# Substitutions in a nanobody designed against thymidylate kinase

The target is thymidylate kinase from Rhodobacterales, or possibly one domain of it.

Target sequence: MAGHFITFEGIDGSGKSTQARLLADALRAEGRDVVLTREPGGSKGADEIRRLLLEGDPDRWSAETEILLFTAARRDHLERLIEPALAAGKIVICDRFADSTRMYQGLSRGNLRAKVDALHALMIGREPDLTVLIDMDPATGLTRAKGRNGHEERFEDFGVELQAQMRAGFLALAEEFAPRFRLIDGARDMESVARDVMACLREALA

Starting nanobody, numbered sequentially along the chain: QVQLVESGGGLVQVGGSLRLSCVVSGSDFSDNPVGWYRQAPGKRREMVADIEDSGETMYAGSVKGRFTISRDNAKKTSYLQMNNVKPEDTGVYYCRLDAREPYWGQGTQVTVSS

Structure prediction before any mutation:
């Protein structure tokens, strides 16, 4: 029986990482064989590349170099973890995948989407069977991501605008890849979101 | 070798407060999410609260507004502040580090009495 490749996407603070863990726990409790992983990272080589991407100045790399580094990490992650797990019939749950690169480097940073897609087709080739998009109001997502302390910077609240752009980008991807995307409202209590995620997975994989 | 040690459990009166601690050794604590779970007698273990490496938090509906999860990366420690406790909060509380695989502590008993 072939494995199932499931990805989680969403803005920071959407709860996507928590929901991916809750889904893995629920499936394991049912006796399913589950690999939970994330990108960038998930293999020794991918973790090394993750450090190059995330450490240091935010402007350390050009957008084109980031695309190459994310794709290199993804290639290693596929070879070392994801593809072997799928070949063994396991459910692989991955917190972020190529849709994050399409959004953050491809859609949100000018006209690089064609380069992201070309490199993906050449070097990666794998798409998820199901992508769960945990949708979140940008203001709520930012509060969860940064913690709430009552601080307000009325004239410098650029974080909310950036999160709104990222959310719009993910919603556009959900329309573009509608057959594999499932949109879930993340602004509800943790247990209700988790129930909908499981229901969505059962429907999509039935 | 990764080890997690919970402490701070015990007896607490309804409406009272208790602070649980989880000290982690042998891993990259700062890079990994930490969760608090509980298991009441005869029930399944459930997530109570979760904190990402970024600081993003999530709470079970039954504890939201009453419990606060936090982390101190310098001390490799996560805290669960339990306020306004209720009888249904009684159970064994476990911390979990979500590295490449999950690592569990031994658990600490919390008993809420009237």
């Amino acid at each position: 029986m072939a494995g199932h490749f499931i990805t989680f996407e969403g803005i920071d603070g959407s709860g996507k990482s928590t929901q991916a863990r809750l889904l893995a726990d629920a499936l394991r409790a049912e006796g399913r064989d589950v690999v939970l992983t994330r990108e960038p990272g998930g293999s020794k080589g991918a973790d090394e590349i993750r450090r190059l991407l995330l450490e240091g100045d935010p402007d350390r790399w050009s957008a084109e170099t980031e695309i190459l580094l994310f794709t290199a990490a993804r290639r290693d992650h596929l070879e070392r973890l994801i593809e072997p797990a799928l070949a063994a019939g396991k459910i692989v749950i991955c917190d972020r995948f190529a849709d994050s690169t399409r959004m953050y480097q491809g859609l949100s940073r000018g006209n690089l989407r064609a380069k992201v897609d070309a490199l993906h087709a050449l070097m990666i080739g794998r798409e998820p069977d199901l992508t769960v998009l945990i949708d979140m109001d940008p203001a709520t997502g930012l509060t969860r991501a940064k913690g709430r302390n009552g601080h307000e910077e009325r004239f410098e609240d650029f974080g909310v605008e950036l999160q709104a752009q990222m959310r719009a980008g993910f919603l556009a991807l959900a329309e573009e890849f509608a057959p594999r995307f499932r949109l879930i409202d993340g602004a509800r209590d943790m247990e209700s979101v988790a129930r909908d995620v499981m229901a969505c997975l059962r429907e999509a994989l039935a | 070798q990764v080890q997690l040690v919970e402490s701070g459990g015990g007896l607490v009166q309804v409406g009272g407060s208790l602070r649980l601690s989880c000290v982690v050794s042998g891993s990259d604590f700062s890079d990994n999410p930490v969760g608090w779970y509980r298991q009441a007698p005869g029930k399944r273990r459930e997530m109570v609260a979760d904190i990402e490496d970024s600081g993003e938090t999530m709470y079970a509906g039954s504890v939201k507004g009453r419990f606060t999860i936090s982390r101190d990366n310098a001390k490799k420690t996560s805290y669960l502040q339990m306020n306004n406790v209720k009888p249904e909060d009684t159970g064994v509380y476990y911390c979990r580090l979500d590295a490449r695989e999950p690592y569990w502590g031994q658990g600490t008993q919390v008993t809420v009495s009237s």

All structures and outcomes described here come from computation, and no affinity has been measured.

## Round 1: R100Y

R100Y, in CDR3, is predicted to impair binding. The nanobody's Arg100 forms a salt bridge with target Asp47, hydrogen-bonds to the backbone of Gly42 and rests against Ser43. Tyrosine offers only a hydrogen bond to Asp47. A flexible, positive side chain probably suits this junction of loop and helix better than a rigid, neutral ring. The starting design remains the incumbent.

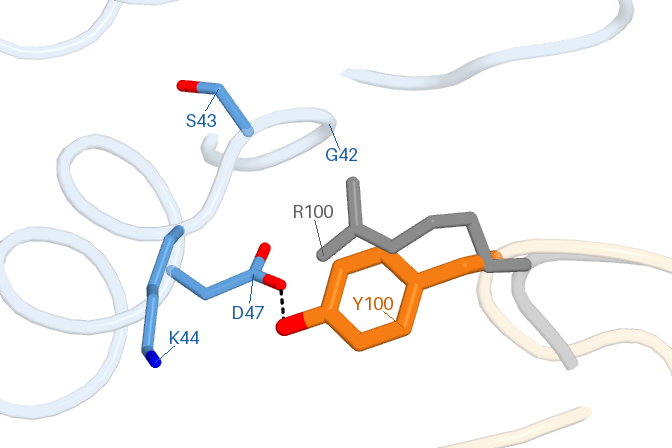
R100Y beside target Gly42, Ser43, Lys44 and Asp47, with the old side chain in gray, the new one in orange and target residues in blue. The close-ups each come from a single predicted structure, whose polar contacts are dashed; the discussion ignores those that don't recur across predictions.

## Round 2: E52S

E52S, in CDR2, leaves predicted binding essentially unchanged. The nanobody's Glu52 pairs with target Arg21, whereas the shorter serine makes no lasting contact. That salt bridge appears dispensable, perhaps because the nanobody's Asp50 and Asp98 also pair with Arg21. The incumbent keeps Glu52.

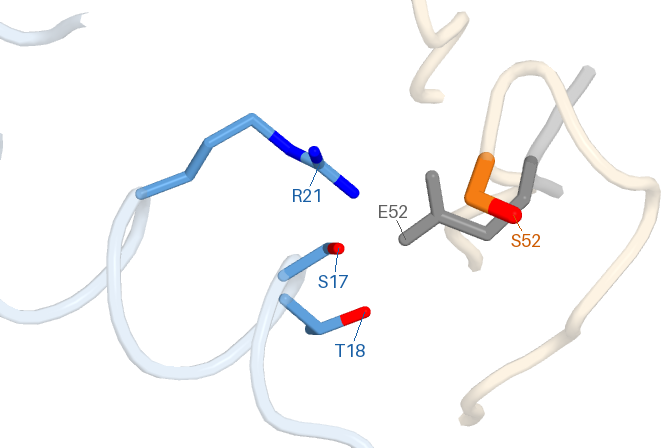
E52S with target Ser17, Thr18 and Arg21.

## Round 3: P33M

P33M, in CDR1, gives a better predicted binder. The nanobody's Pro33 touches only Arg21 of the target, while methionine reaches both Arg21 and Ser17, one helical turn away. Nearby, the nanobody's Glu52 trades its salt bridge with Arg21 for a hydrogen bond to Ser17. The gain plausibly comes from a longer, adaptable nonpolar side chain covering more of the helix. This design becomes the incumbent.

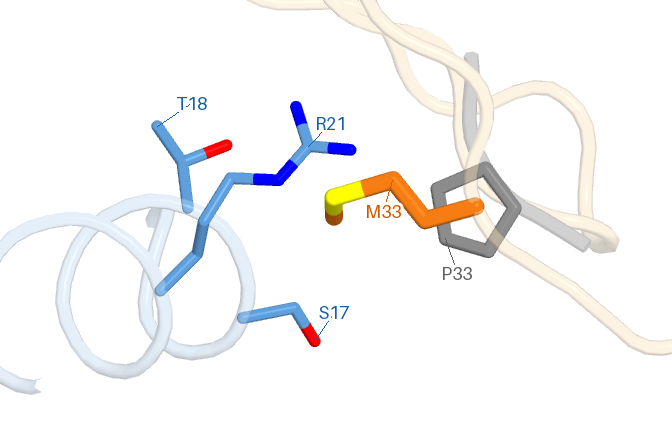
P33M with target Ser17, Thr18 and Arg21.

## Round 4: G55R/D98N

Together, G55R in CDR2 and D98N in CDR3 are predicted to impair binding severely. In the incumbent, Gly55 grazes target Gly147 and Asp98 forms a salt bridge with target Arg21. The variant cannot be placed reliably on the target, so its contacts are unknown. Arginine could crowd the loop carrying target Arg148, and asparagine removes a charge, but the two effects cannot be separated. Neither substitution is kept.

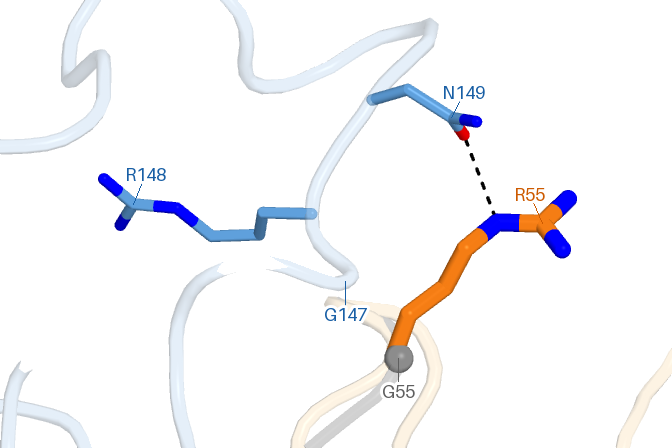
G55R with target Gly147, Arg148 and Asn149.

## Round 5: D31A/S54Y

The D31A/S54Y variant, altered in CDR1 and CDR2, is a much poorer predicted binder. The nanobody's Asp31 and Ser54 only brush target Arg38 and Arg148, respectively. Afterward, Ala31 makes a backbone hydrogen bond to Arg38, and Tyr54 lies against target Leu54.

These new contacts come with costs. The nanobody's Glu52 and Glu56 now sit near the like charges of target Asp95 and Asp12, and its Met58 loses target Met190. This pattern suggests a shifted fit, although either substitution could be responsible. The incumbent stands.

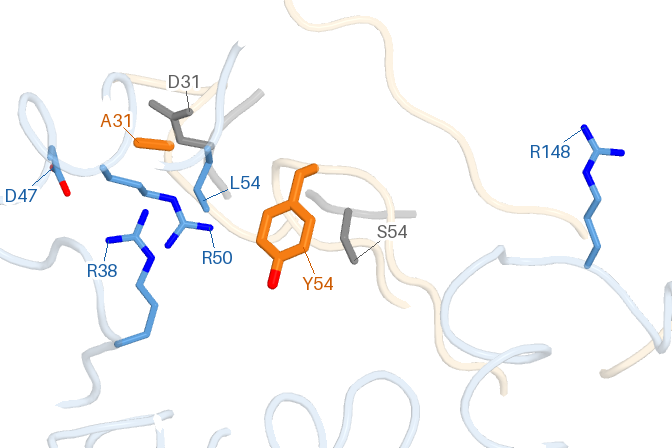
D31A/S54Y with target Arg38, Asp47, Arg50, Leu54 and Arg148.

## Round 6: D50K/G55P

D50K/G55P, both in CDR2, sharply impairs predicted binding. The incumbent's Asp50 hydrogen-bonds to target Thr18 and pairs with Arg21, while its Gly55 skims target Gly147. No dependable binding arrangement emerges for the variant. Lysine would put a positive charge beside Arg21, and proline could distort the loop. Both rounds that replace Gly55 fare badly, but each includes another substitution, so a need for glycine is unproven. The pair is discarded.

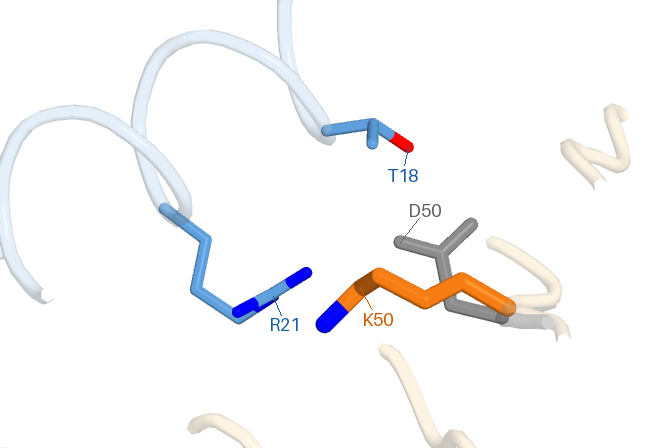
D50K with target Thr18 and Arg21.

## Round 7: S54A

S54A, in CDR2, makes no appreciable difference to predicted binding. The nanobody's Ser54 has only a glancing contact with target Arg148, and alanine has no persistent partner. The hydroxyl group therefore seems to contribute little. The incumbent retains serine.

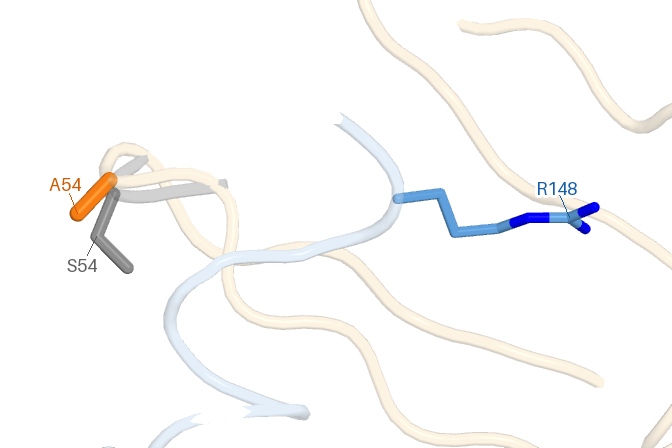
S54A with target Arg148.

## Round 8: G35D/E56Q

Combining G35D in CDR1 with E56Q in CDR2 produces a far poorer predicted binder. The nanobody's Gly35 hardly reaches target Arg21, whereas Asp35 forms a salt bridge with it. Gln56 preserves the hydrogen bond that Glu56 makes to the backbone of target Gly13, and adds contact with Arg144 and Ala145.

These contacts do not explain the loss. Aspartate might be costly to bury where glycine sat, or the Gly13 loop might prefer a negative partner, since backbone NH groups often cradle anions. Neither idea is tested alone, and the incumbent is unchanged.

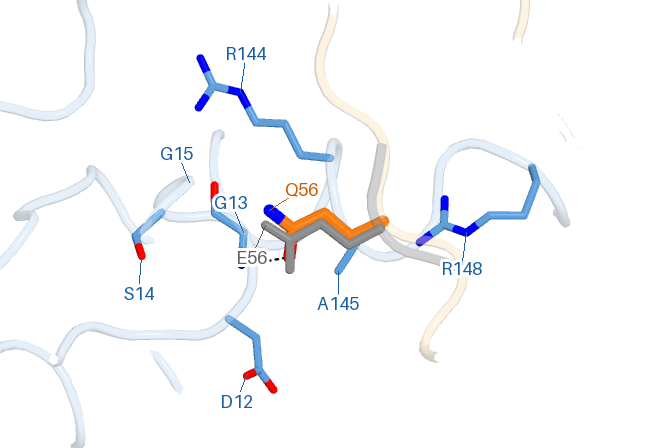
E56Q with target residues including Gly13, Gly15, Arg144 and Ala145.

## Round 9: P102E

P102E, in CDR3, is predicted to improve binding. The nanobody's Pro102 scarcely meets target Arg28, but glutamate forms a salt bridge with it. Elsewhere, the nanobody's Asn32 gains a hydrogen bond to target Arg38, and its Met47 regains contact with target Leu22. The likely benefit is a complementary charge for an arginine that lacked an acidic partner on the nanobody. Glu102 joins Met33 in the new incumbent.

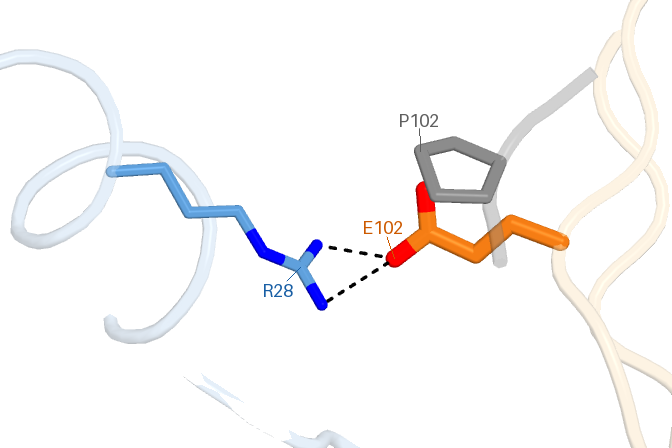
P102E with target Arg28.

## Round 10: R96D

Reversing a CDR3 charge with R96D yields a poorer predicted binder. The nanobody's Arg96 forms a salt bridge with target Asp25, although it also lies near the positive Arg21 and Arg28. Asp96 escapes that repulsion and pairs with Arg21, but gives up Asp25. Meanwhile, the nanobody's Asp50 loses its own bridge to Arg21, and its Arg100 loses target Ser43 and Lys44. The Asp25 pairing seems worth more than another acid aimed at Arg21, and Arg96 stays.

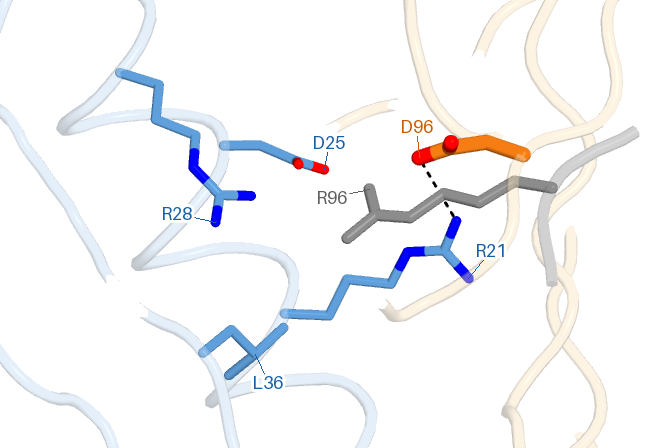
R96D with target Arg21, Asp25, Arg28 and Leu36.

## Round 11: S54G

With S54G in CDR2, predicted binding is about the same. At this nanobody position, serine and glycine alike make only marginal contact with target Ala145. As with alanine, a small residue seems to be tolerated without adding anything. The incumbent is retained.

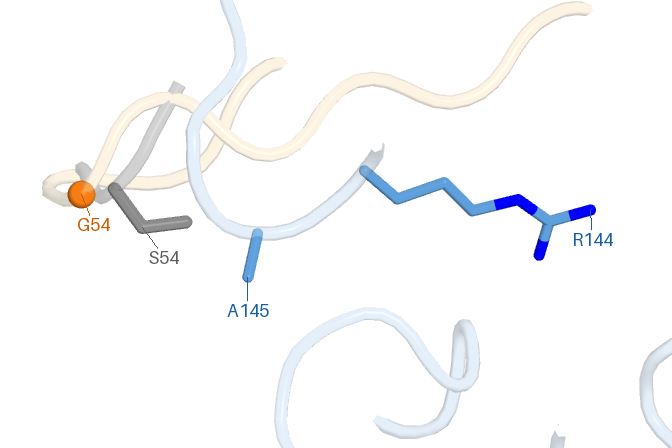
S54G with target Arg144 and Ala145.

## Round 12: D28N/D98Y

D28N in CDR1 and D98Y in CDR3 together have little effect on predicted binding. The nanobody's Asp28 forms a salt bridge with target Arg51, which asparagine only grazes. Tyr98 replaces the bridge from Asp98 to target Arg21 with packing against Arg21 and Leu36, a residue on a neighboring strand. The nanobody's Asp50 also loses its bridge to Arg21. New packing may offset the lost charge pairs, or each substitution may matter little. Neither is carried forward.

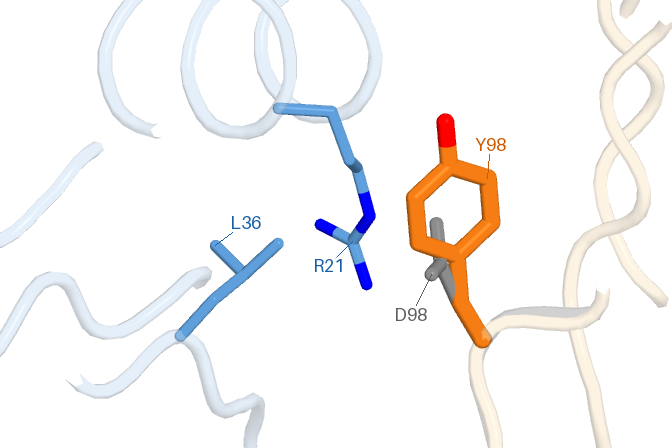
D98Y with target Arg21 and Leu36.

## Round 13: D50S/D98F

D50S in CDR2, combined with D98F in CDR3, makes a better predicted binder. Both of the nanobody's aspartates had paired with target Arg21. Ser50 gives up that pairing but preserves the hydrogen bond to target Thr18, while Phe98 settles against Arg21 and Leu36. The nanobody's Met33 now reaches Thr18 as well, and its Arg96 no longer lies close to Arg21.

Arginine has a hydrocarbon stem and a flat charged head, both of which can pack well against an aromatic ring. Such packing may serve better here than a cluster of acids, though this round cannot divide the credit between the substitutions. Both enter the incumbent.

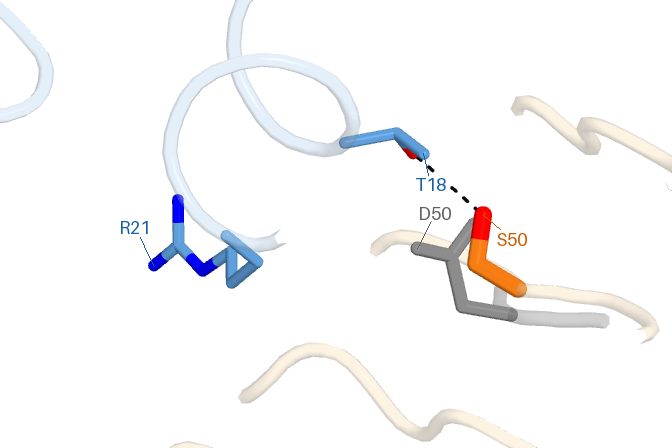
D50S with target Thr18 and Arg21.

## Round 14: D31E/F98E

Predicted binding is impaired by D31E in CDR1 together with F98E in CDR3. Like Asp31, the nanobody's Glu31 makes a backbone hydrogen bond to target Arg38 and a salt bridge with target Arg50, but it also approaches the like charge of target Glu55. Glu98 pairs with target Arg21 and abandons the ring's contact with Leu36. The nanobody also loses the bridges from its Arg96 to target Asp25 and from its Asp53 to target Arg50. Either substitution could contribute, and neither is adopted.

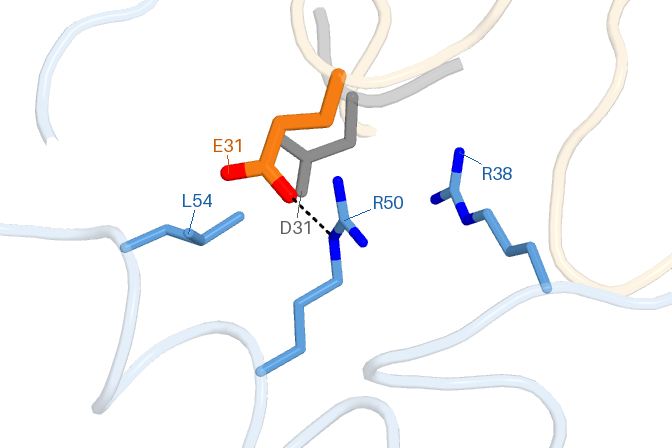
D31E with target Arg38, Arg50 and Leu54.

## Round 15: F98E

F98E alone, in CDR3, also gives a poorer predicted binder. Glutamate again exchanges the ring's packing against target Arg21 and Leu36 for a salt bridge with Arg21. The nanobody's Arg96 again ends up near Arg21 and loses target Asp25.

This substitution is thus enough to impair predicted binding without D31E. With Ser50 present, phenylalanine is preferred to glutamate, probably because it covers nonpolar surface and leaves the Arg96 pairing intact. The incumbent keeps Phe98.

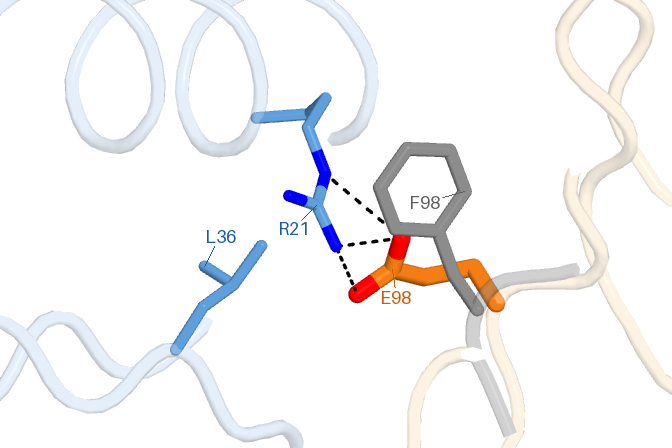
F98E with target Arg21 and Leu36.

## The final design

The best design overall is the round 13 incumbent, P33M/D50S/D98F/P102E. It is a far better predicted binder than the starting nanobody, and its interface is modelled with confidence.

Final sequence: QVQLVESGGGLVQVGGSLRLSCVVSGSDFSDNMVGWYRQAPGKRREMVASIEDSGETMYAGSVKGRFTISRDNAKKTSYLQMNNVKPEDTGVYYCRLFAREEYWGQGTQVTVSS

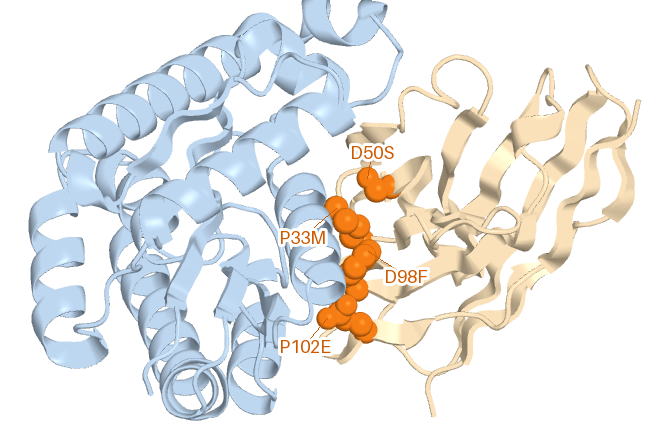
The final complex, with the target in pale blue, the nanobody in pale orange and side chains that differ from the start as orange spheres.

## What this target wants from a binder

The predictions favor close coverage of the target helix that carries Ser17 through Arg28. Around its Arg21, they favor a flexible nonpolar side chain at nanobody position 33 and, as a pair, a small hydrogen-bonding residue at 50 and an aromatic ring at 98 that reaches target Leu36.

Charges are favored where they have their own partners: nanobody Glu102 with target Arg28, Arg96 with target Asp25, and Arg100 with target Asp47. The modelled interface also draws on nanobody Met47 and Met58 against target Thr18, Glu56 at the target's Gly13 loop, and Asp31 and Asp53 at target Arg50, though none of these is tested alone. Position 54 accepts serine, alanine or glycine equally.

The predictions argue against replacing the arginines at nanobody positions 96 and 100, and against aiming further acids at target Arg21, where a new salt bridge repeatedly accompanies poorer predicted binding. Replacing nanobody Gly35, Gly55 or Glu56, or placing a bulky residue at 54 or a positive one at 50, calls for caution, although that evidence comes only from paired substitutions.